Target, the bacterial protein FlgN: MLSYHLQSALSDLRDLIKITESDVEDIKIANHNPQFDRLKLKEEKLKSFESKKAMIDHEIASLISINPSTELTQLLNEEQHEYLAELKVELQNLRDANKRYAKLVLAVSNLYNTFLERLVPTEMQGYNRVASKDSTILKVRV

Starting antibody Fv: VH: EVKLEESGGGLVQPGGSMKLSCAASGFPVSFFYIDWVRQSPEKGLEWVAEISPYYFDSATNYAESVKGRFTISRDDSRSVVYLQMNNLKPEDTGIYYCTGLQGHYWGQGTTLTVSS VL: DIVLTQSPASLAVSLGQRATISCRASESLDNPEFSFLNWFQQKAGQPPKFLIYAASKLHSGVPARFSGSGSGTDFSLIIHPVEEDDTAVYFCQQDLERPYTFGGGTKLEIK

Computed backbone of the complex, before any changes:
């Protein structure tokens, strides 16, 4: 049922946002272990969200095929329209949280690299910057 | 009624370029994923590219075999999806279908032949 | 990439009998409560036509003699009773993860 899948997808998005906000707070205080511990959970929630989004799209397609001459906006009830609007808002919230996290990761990496440059003579330069692996930044297919 | 109609196929030499169009009607094209899928005797059905709905910022995804050479885009005001194909190879030969609503609707296809 | 292997490659079935087409995936298509396997029908000179999504859910307008079953890695399309109009190639397809992949097809003929 479309309304159930919409609700369930919203729940996954809200969980993803909570996890990402926790990562943002932990990186501010250099608390790295909880961020690593949450990676598996974050991956699981992303896959769960993608699954429900695919089912939402299949069910919308079924509604259209049943009512081919009716506009999509009339096929969805008010509750379903509200859920879609909430999905858009929560996706933006997740993107904003991811951007904040990425900025903090980069800032920490830049500070660390600057500190190393002052401690390691120039003739020994060969260190690569600590790679910011995008695996700690949620990539949502939307 | 939902309708997808591809155009722009033809004969092109290796290394050439071609732009396919998919005219969509009967549904708001920016509200759904639109995919390009191609079909050839050698490889069968093969997913090529995708553009996501506007509320997911119209993000694009590509099959590895076309990444860097093909670009999918959408003109919301005209309800048209494009596939710009550059540096074409013989293995890109096939019938190109525009698909919508998770593959529930397909166009009739447009044929691309890459041959010298 | 998830590989889908269909069997048989071709199948000849008498009118009114049962046709069974198998699709095996190289990885589970479940996530978490749905199996992301679709079935398509393609007649000569036409684009593929959608039949079934989520392993077993019939697309609107598809006759009830089509059914799908399975989960995990093993799936079946069942046509019963087979009619003349069912002569076509049948494809499975997964939409669990990109790249979305298709099976090699099964040609159904009515003998």
């Amino acid at each position: 049922m479309l309304s159930y899948h919409l609700q369930s997808a919203l729940s996954d998005l809200r969980d993803l946002i909570k996890i990402t906000e926790s990562d943002v707070e932990d990186i501010k205080i250099a608390n790295h272990n909880p961020q690593f511990d949450r990676l598996k959970l974050k991956e699981e929630k992303l896959k769960s969200f993608e699954s429900k989004k695919a089912m939402i799209d299949h069910e919308i397609a079924s509604l259209i095929s049943i009512n081919p001459s009716t506009e999509l906006t009339q096929l969805l009830n008010e509750e379903q329209h509200e859920y879609l609007a909430e999905l858009k808002v929560e996706l933006q919230n997740l993107r904003d949280a991811n951007k904040r996290y990425a900025k903090l990761v980069l800032a920490v990496s830049n500070l660390y690299n600057t500190f190393l440059e002052r401690l390691v003579p120039t003739e020994m330069q060969g260190y690569n910057r600590v790679a910011s692996k995008d695996s700690t930044i949620l990539k949502v297919r939307v | 009624e939902v309708k997808l109609e591809e155009s722009g196929g033809g004969l092109v030499q290796p290394g050439g370029s071609m732009k396919l169009s998919c005219a969509a009607s009967g549904f708001p094209v920016s509200f759904f994923y639109i995919d390009w899928v191609r079909q050839s005797p050698e490889k069968g059905l093969e997913w090529v590219a995708e553009i996501s709905p506007y509320y997911f910022d119209s993000a694009t995804n590509y099959a590895e075999s076309v990444k860097g050479r093909f670009t999918i885009s959408r003109d919301d005001s005209r309800s048209v999806v494009y596939l710009q194909m550059n540096n074409l190879k013989p293995e890109d030969t096939g019938i190109y279908y525009c698909t919508g609503l998770q593959g529930h609707y397909w166009g009739q296809g447009t044929t691309l032949t890459v041959s010298s | 990439d998830i590989v889908l292997t269909q069997s048989p490659a071709s199948l000849a079935v008498s009118l009114g009998q049962r046709a069974t087409i198998s699709c095996r995936a190289s990885e589970s298509l479940d996530n978490p409560e749905f199996s992301f396997l679709n079935w398509f029908q393609q007649k000569a000179g036409q684009p593929p036509k959608f039949l079934i999504y989520a392993a077993s859910k019939l697309h609107s307008g598809v006759p009830a003699r089509f059914s799908g079953s399975g989960s995990g890695t093993d799936f079946s399309l069942i046509i019963h009773p087979v009619e003349e109009d069912d002569t076509a190639v049948y494809f499975c397809q997964q939409d669990l993860e990109r790249p979305y992949t298709f099976g090699g097809g099964t040609k159904l003929e009515i003998k």

The site was largely helical. The light chain covered target Lys47 to Met55, both chains met at target His58, and the heavy chain reached target Leu91, Arg95 and the loop residues Arg141 and Val142. Antibody residues are marked heavy or light and numbered sequentially along each chain. All structures and binding outcomes here were computed, not measured.

## Design 1: CDR-H1

Heavy Pro28Leu + Phe31Ile replaced two residues that had no consistent contact with FlgN. Predicted affinity was lower, and the starting design remained the incumbent. No reliable binding pose emerged, so the contacts offered no explanation.

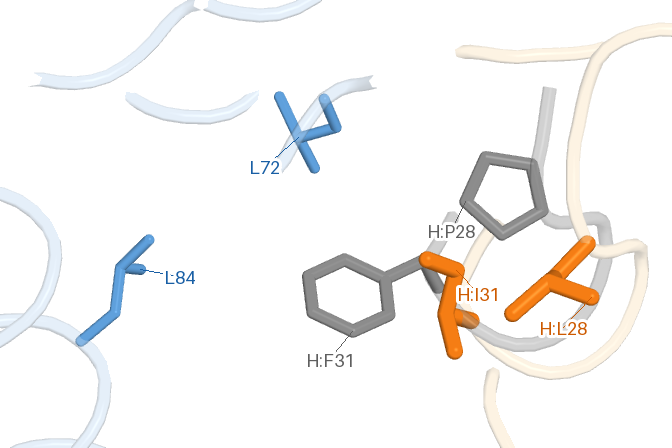
Heavy Pro28Leu + Phe31Ile near target Leu72 and Leu84, with old side chains gray, new ones orange and target residues blue. Throughout, dashed lines are the polar contacts of just the one model drawn; the description keeps to bonds found in a majority of the models.

## Design 2: around CDR-L2

Light Tyr53Asn + Lys57Ser shortened two side chains that lay against target Met55; the framework tyrosine also touched target His58. The result was a large predicted loss, with an uncertain pose. Small polar residues probably covered this patch poorly, though neither substitution was tested alone.

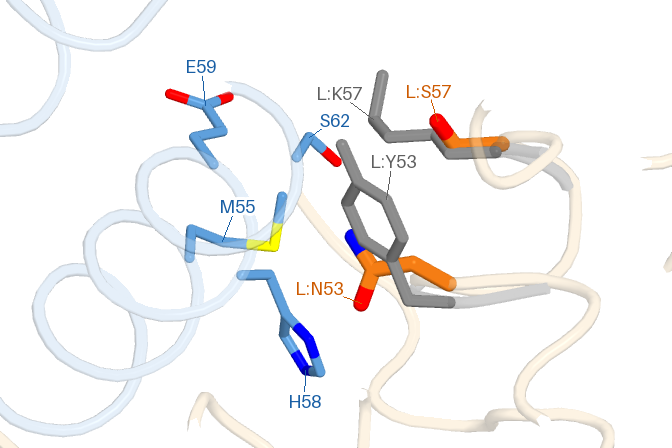
Light Tyr53Asn + Lys57Ser, overlaid on the earlier pose, beside target Met55 and His58.

## Design 3: three loops

Heavy Asp57Tyr + light Phe34Leu + light Asp95Tyr altered, respectively, a salt bridge to target Arg95, packing against target His5 and Met55, and a hydrogen bond to target His58. The combination was predicted to be tolerated but was not carried forward.

Heavy Tyr57 hydrogen-bonded to target Gln92, light Leu34 still touched target Met55, and light Tyr95 kept its hydrogen bond while packing against target Ala54, Met55 and His58. The new contacts may simply have offset those lost, including the salt bridge.

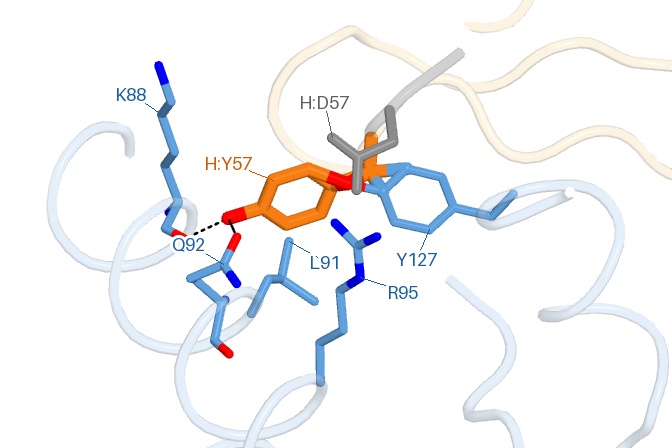
Heavy Asp57Tyr beside target Lys88, Gln92 and Arg95.

## Design 4: CDR-H3

Heavy His104Tyr enlarged a ring that hydrogen-bonded to target His58 and rested against it and Ala61. The design ranked lower and was dropped. Without a dependable pose, the cause remained unclear.

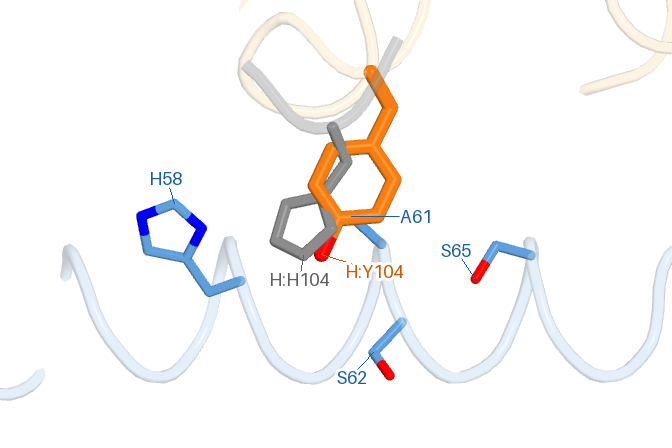
Heavy His104Tyr near target His58, Ala61 and Ser65.

## Design 5: CDR-H1

Heavy Phe31Tyr added a hydroxyl to a ring with no stable target contact. This brought a predicted gain, and the design became the incumbent.

The pose shifted, placing heavy Tyr31 against target Leu72, Thr73, Leu76 and Leu84. Heavy Tyr55 gained packing with target Leu84 and Leu87, while the light chain lost some at target Met55. Tyrosine may have suited the edge of this leucine patch, where its ring could cover nonpolar surface and leave the hydroxyl exposed.

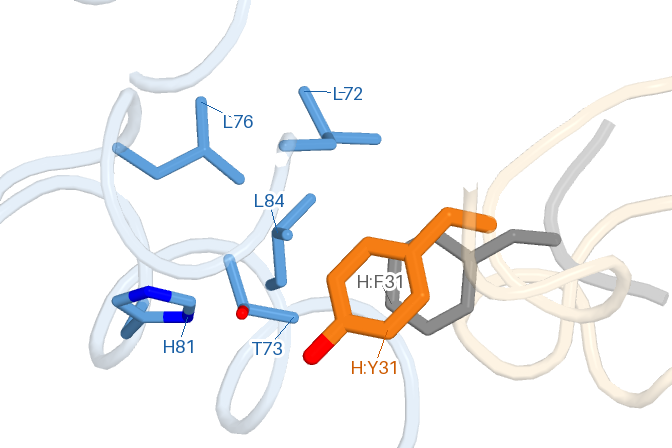
Heavy Phe31Tyr among target Leu72, Thr73, Leu76 and Leu84.

## Design 6: CDR-H3

Heavy His104Tyr was repeated on the new incumbent, where the histidine still contacted target His58 and Ala61. Predicted affinity was far lower, and the histidine stayed. Again the pose was too uncertain to show why.

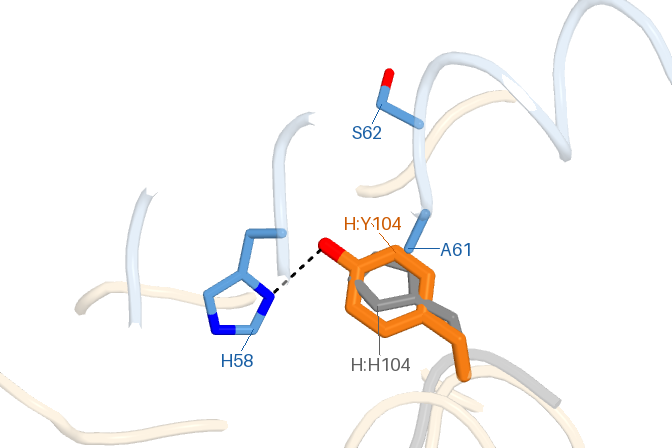
Heavy His104Tyr beside target His58, Ala61 and Ser62.

## Design 7: CDR-H1

Heavy Phe32Tyr modified a ring nestled against target Ile64 and Leu72. It was expected to reduce affinity and was not kept. The tyrosine lay against target Asp57 instead, and neighbouring heavy Tyr31 lost contact with target Thr73 and Leu76. Added polarity plausibly drew the ring off the hydrophobic surface.

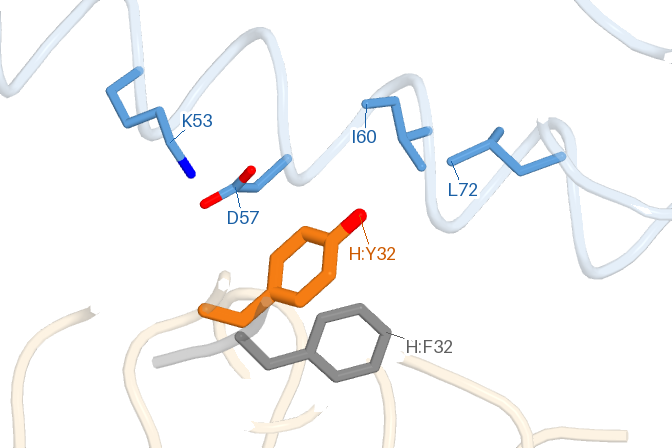
Heavy Phe32Tyr near target Asp57 and Leu72, with the old binder overlaid on the new pose.

## Design 8: CDR-L3

Light Asp95Thr removed a carboxylate that hydrogen-bonded to target His58. A large predicted gain made this the incumbent.

The threonine itself made no lasting target contact. Elsewhere, light Asn31 and Phe34 gained contacts with target Ser51, heavy Tyr31 reached target His81, and some other packing was lost. The aspartate may have cost more to strip of water than its hydrogen bond repaid, which would also fit the tolerance of uncharged tyrosine in design 3.

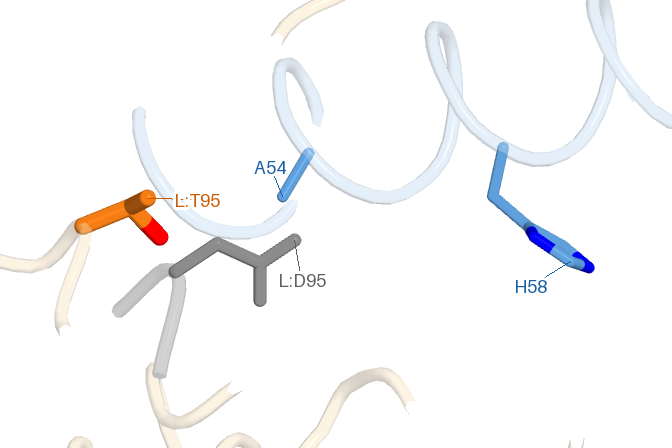
Light Asp95Thr near target Ala54 and His58.

## Design 9: CDR-H2 and light framework

Heavy Asp57Arg + light Tyr53Asn replaced an aspartate bonded to target Gln92 and Arg95, and a tyrosine that packed against and hydrogen-bonded to target His58. The pair was predicted to be severely damaging and was discarded.

No convincing pose was found. Repulsion from target Arg95 was a plausible cause, but light Tyr53Asn had also featured in design 2, so either substitution could have been responsible.

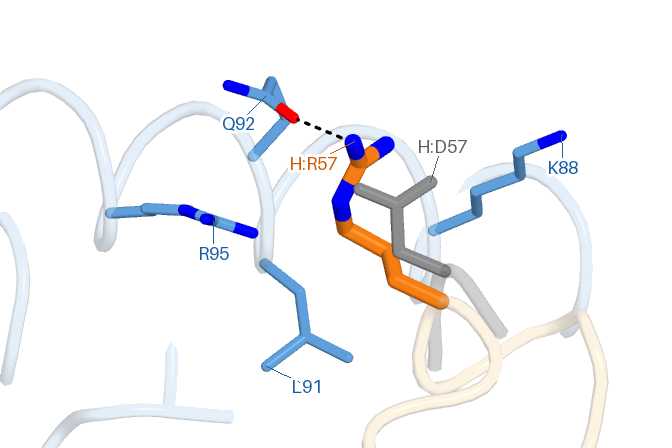
Heavy Asp57Arg near target Gln92 and Arg95.

## Design 10: CDR-H2 and CDR-H3

Heavy Tyr54Trp + His104Tyr enlarged one ring that only grazed target His81, Leu84, Ala85 and Lys88, and another that lay against target His58 and Ala61. The design ranked higher, and both substitutions entered the incumbent.

Heavy Trp54 packed against target Leu84, Ala85 and Lys88, its broader ring probably closing a gap. Heavy Tyr104 kept the histidine's packing and hydrogen-bonded to target His58. Having twice ranked lower alone, it may have suited the altered background, or merely been carried by the tryptophan.

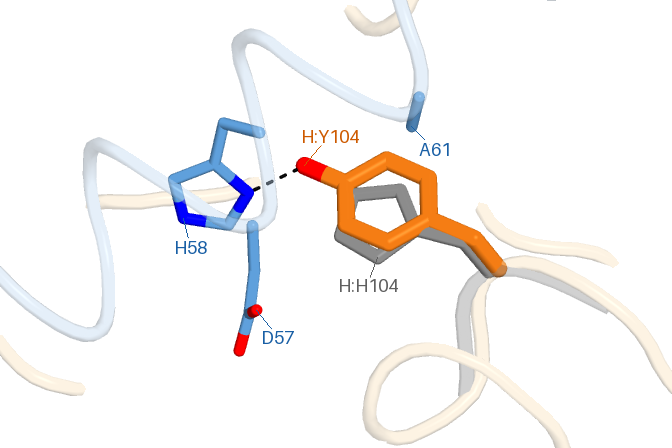
Heavy His104Tyr beside target Asp57, His58 and Ala61.

## Design 11: CDR-L1

Light Glu33Asp shortened a side chain that formed a salt bridge with target Lys52. Predicted affinity was essentially unchanged, and the incumbent stood. The aspartate had no persistent target contact, suggesting that the bridge had contributed little.

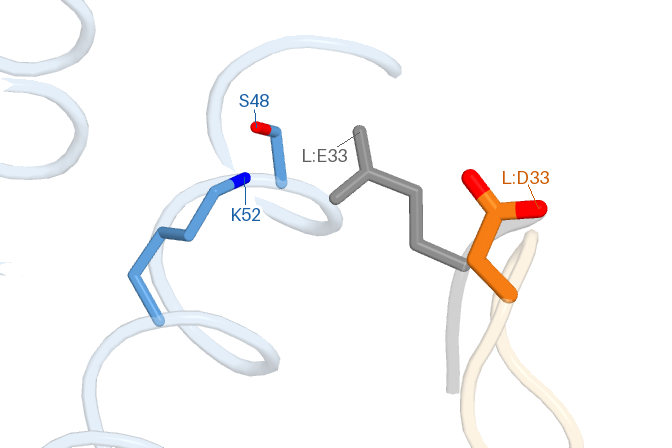
Light Glu33Asp near target Ser48 and Lys52.

## Design 12: CDR-H2

Heavy Tyr55Asn replaced a residue that rested on target Leu84 and shared a backbone hydrogen bond with target Lys88. It ranked far lower and was set aside. The pose was unreliable, but asparagine probably could not supply the ring's nonpolar packing.

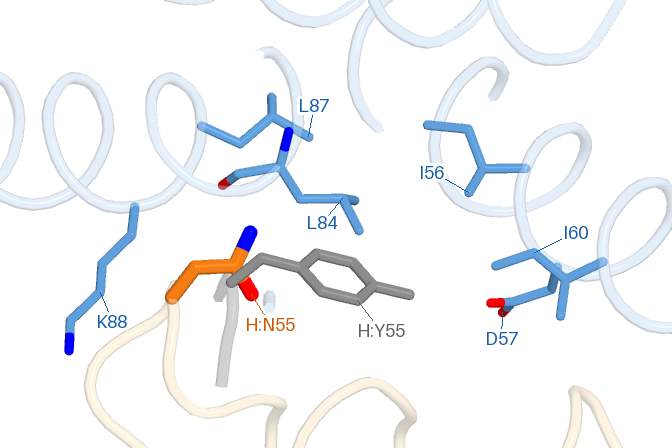
Heavy Tyr55Asn, overlaid on the earlier pose, near target Leu84, Leu87 and Lys88.

## Design 13: CDR-H1

Heavy Phe32Glu put a charge in place of a ring touching target Ile64. The predicted loss was large, so phenylalanine was retained. In a different pose, the glutamate formed a salt bridge with target Lys53 but sat close to the like-charged target Asp57. Together with design 7, this suggested a preference for a nonpolar side chain.

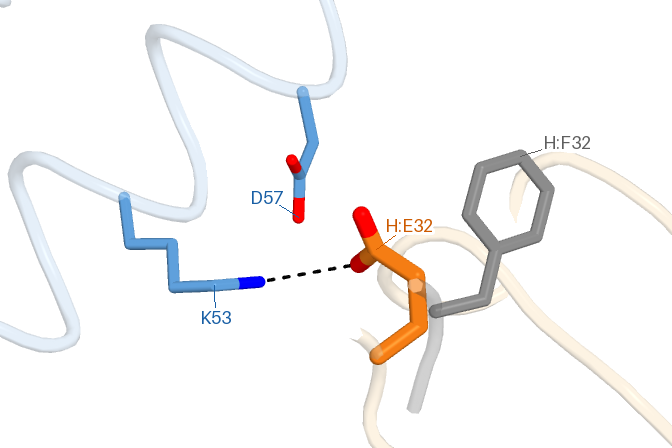
Heavy Phe32Glu near target Lys53 and Asp57, with the old binder overlaid on the new pose.

## Design 14: three loops

Heavy Phe56Tyr + light Glu33Asp + light Leu96Lys changed a ring touching target Phe49, Lys53, Leu87, Leu91 and Val142, the salt-bridge partner of target Lys52, and a leucine without regular target contact. The set was predicted to be advantageous and became the incumbent.

Heavy Tyr56 hydrogen-bonded to target Asp57 while keeping part of the old packing. Light Asp33 touched target Met55, the backbone of light Lys96 hydrogen-bonded to target Arg141, and heavy Phe27 settled against target Ile64, Leu72 and Leu75. The new bonds and packing may have helped, but no single substitution could be credited; light Glu33Asp alone had been neutral.

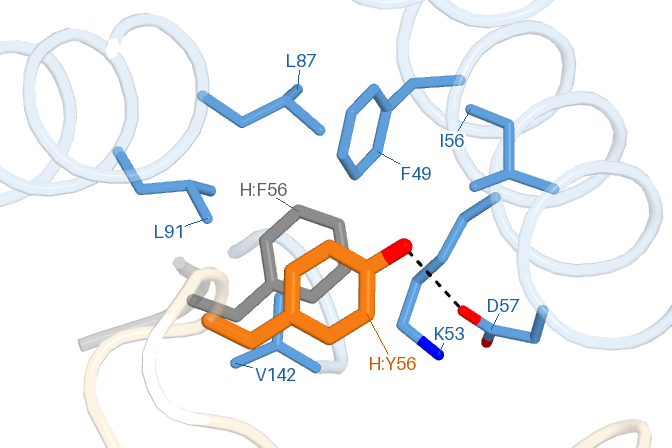
Heavy Phe56Tyr among target Lys53, Asp57, Leu91 and Val142.

## The resulting antibody

Design 14 was the best overall, with a confidently modelled interface and far higher predicted affinity than the start. It carried heavy Phe31Tyr + Tyr54Trp + Phe56Tyr + His104Tyr and light Glu33Asp + Asp95Thr + Leu96Lys.

Final sequence: VH: EVKLEESGGGLVQPGGSMKLSCAASGFPVSYFYIDWVRQSPEKGLEWVAEISPWYYDSATNYAESVKGRFTISRDDSRSVVYLQMNNLKPEDTGIYYCTGLQGYYWGQGTTLTVSS VL: DIVLTQSPASLAVSLGQRATISCRASESLDNPDFSFLNWFQQKAGQPPKFLIYAASKLHSGVPARFSGSGSGTDFSLIIHPVEEDDTAVYFCQQTKERPYTFGGGTKLEIK

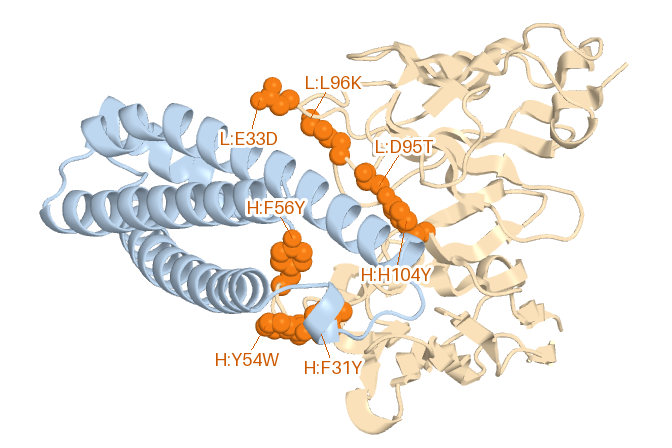
The final complex, with FlgN pale blue, the antibody pale orange and substituted side chains as orange spheres.

## What the predictions favored

The predictions favored aromatic side chains over FlgN's nonpolar helical surface: heavy Phe27 and Tyr31 around target Leu72, heavy Trp54 and Tyr55 at target Leu84, and heavy Tyr56 at target Leu91. Near target His58, they favored uncharged threonine at light 95 and, on evidence from paired substitutions, keeping light Tyr53. Polar support came from heavy Tyr33 and Tyr56 at target Asp57, heavy Asp57 at target Arg95, and hydrogen bonds to target Arg141 and Val142.

They argued against polarity or charge at heavy 32 and a small polar residue at heavy 55. Less certainly, they disfavored a positive charge at heavy 57, shortening light 53 and 57, and heavy Pro28Leu + Phe31Ile. Tyrosine at heavy 104 featured in a predicted gain only alongside heavy Trp54 and light Thr95, and had no support outside that setting.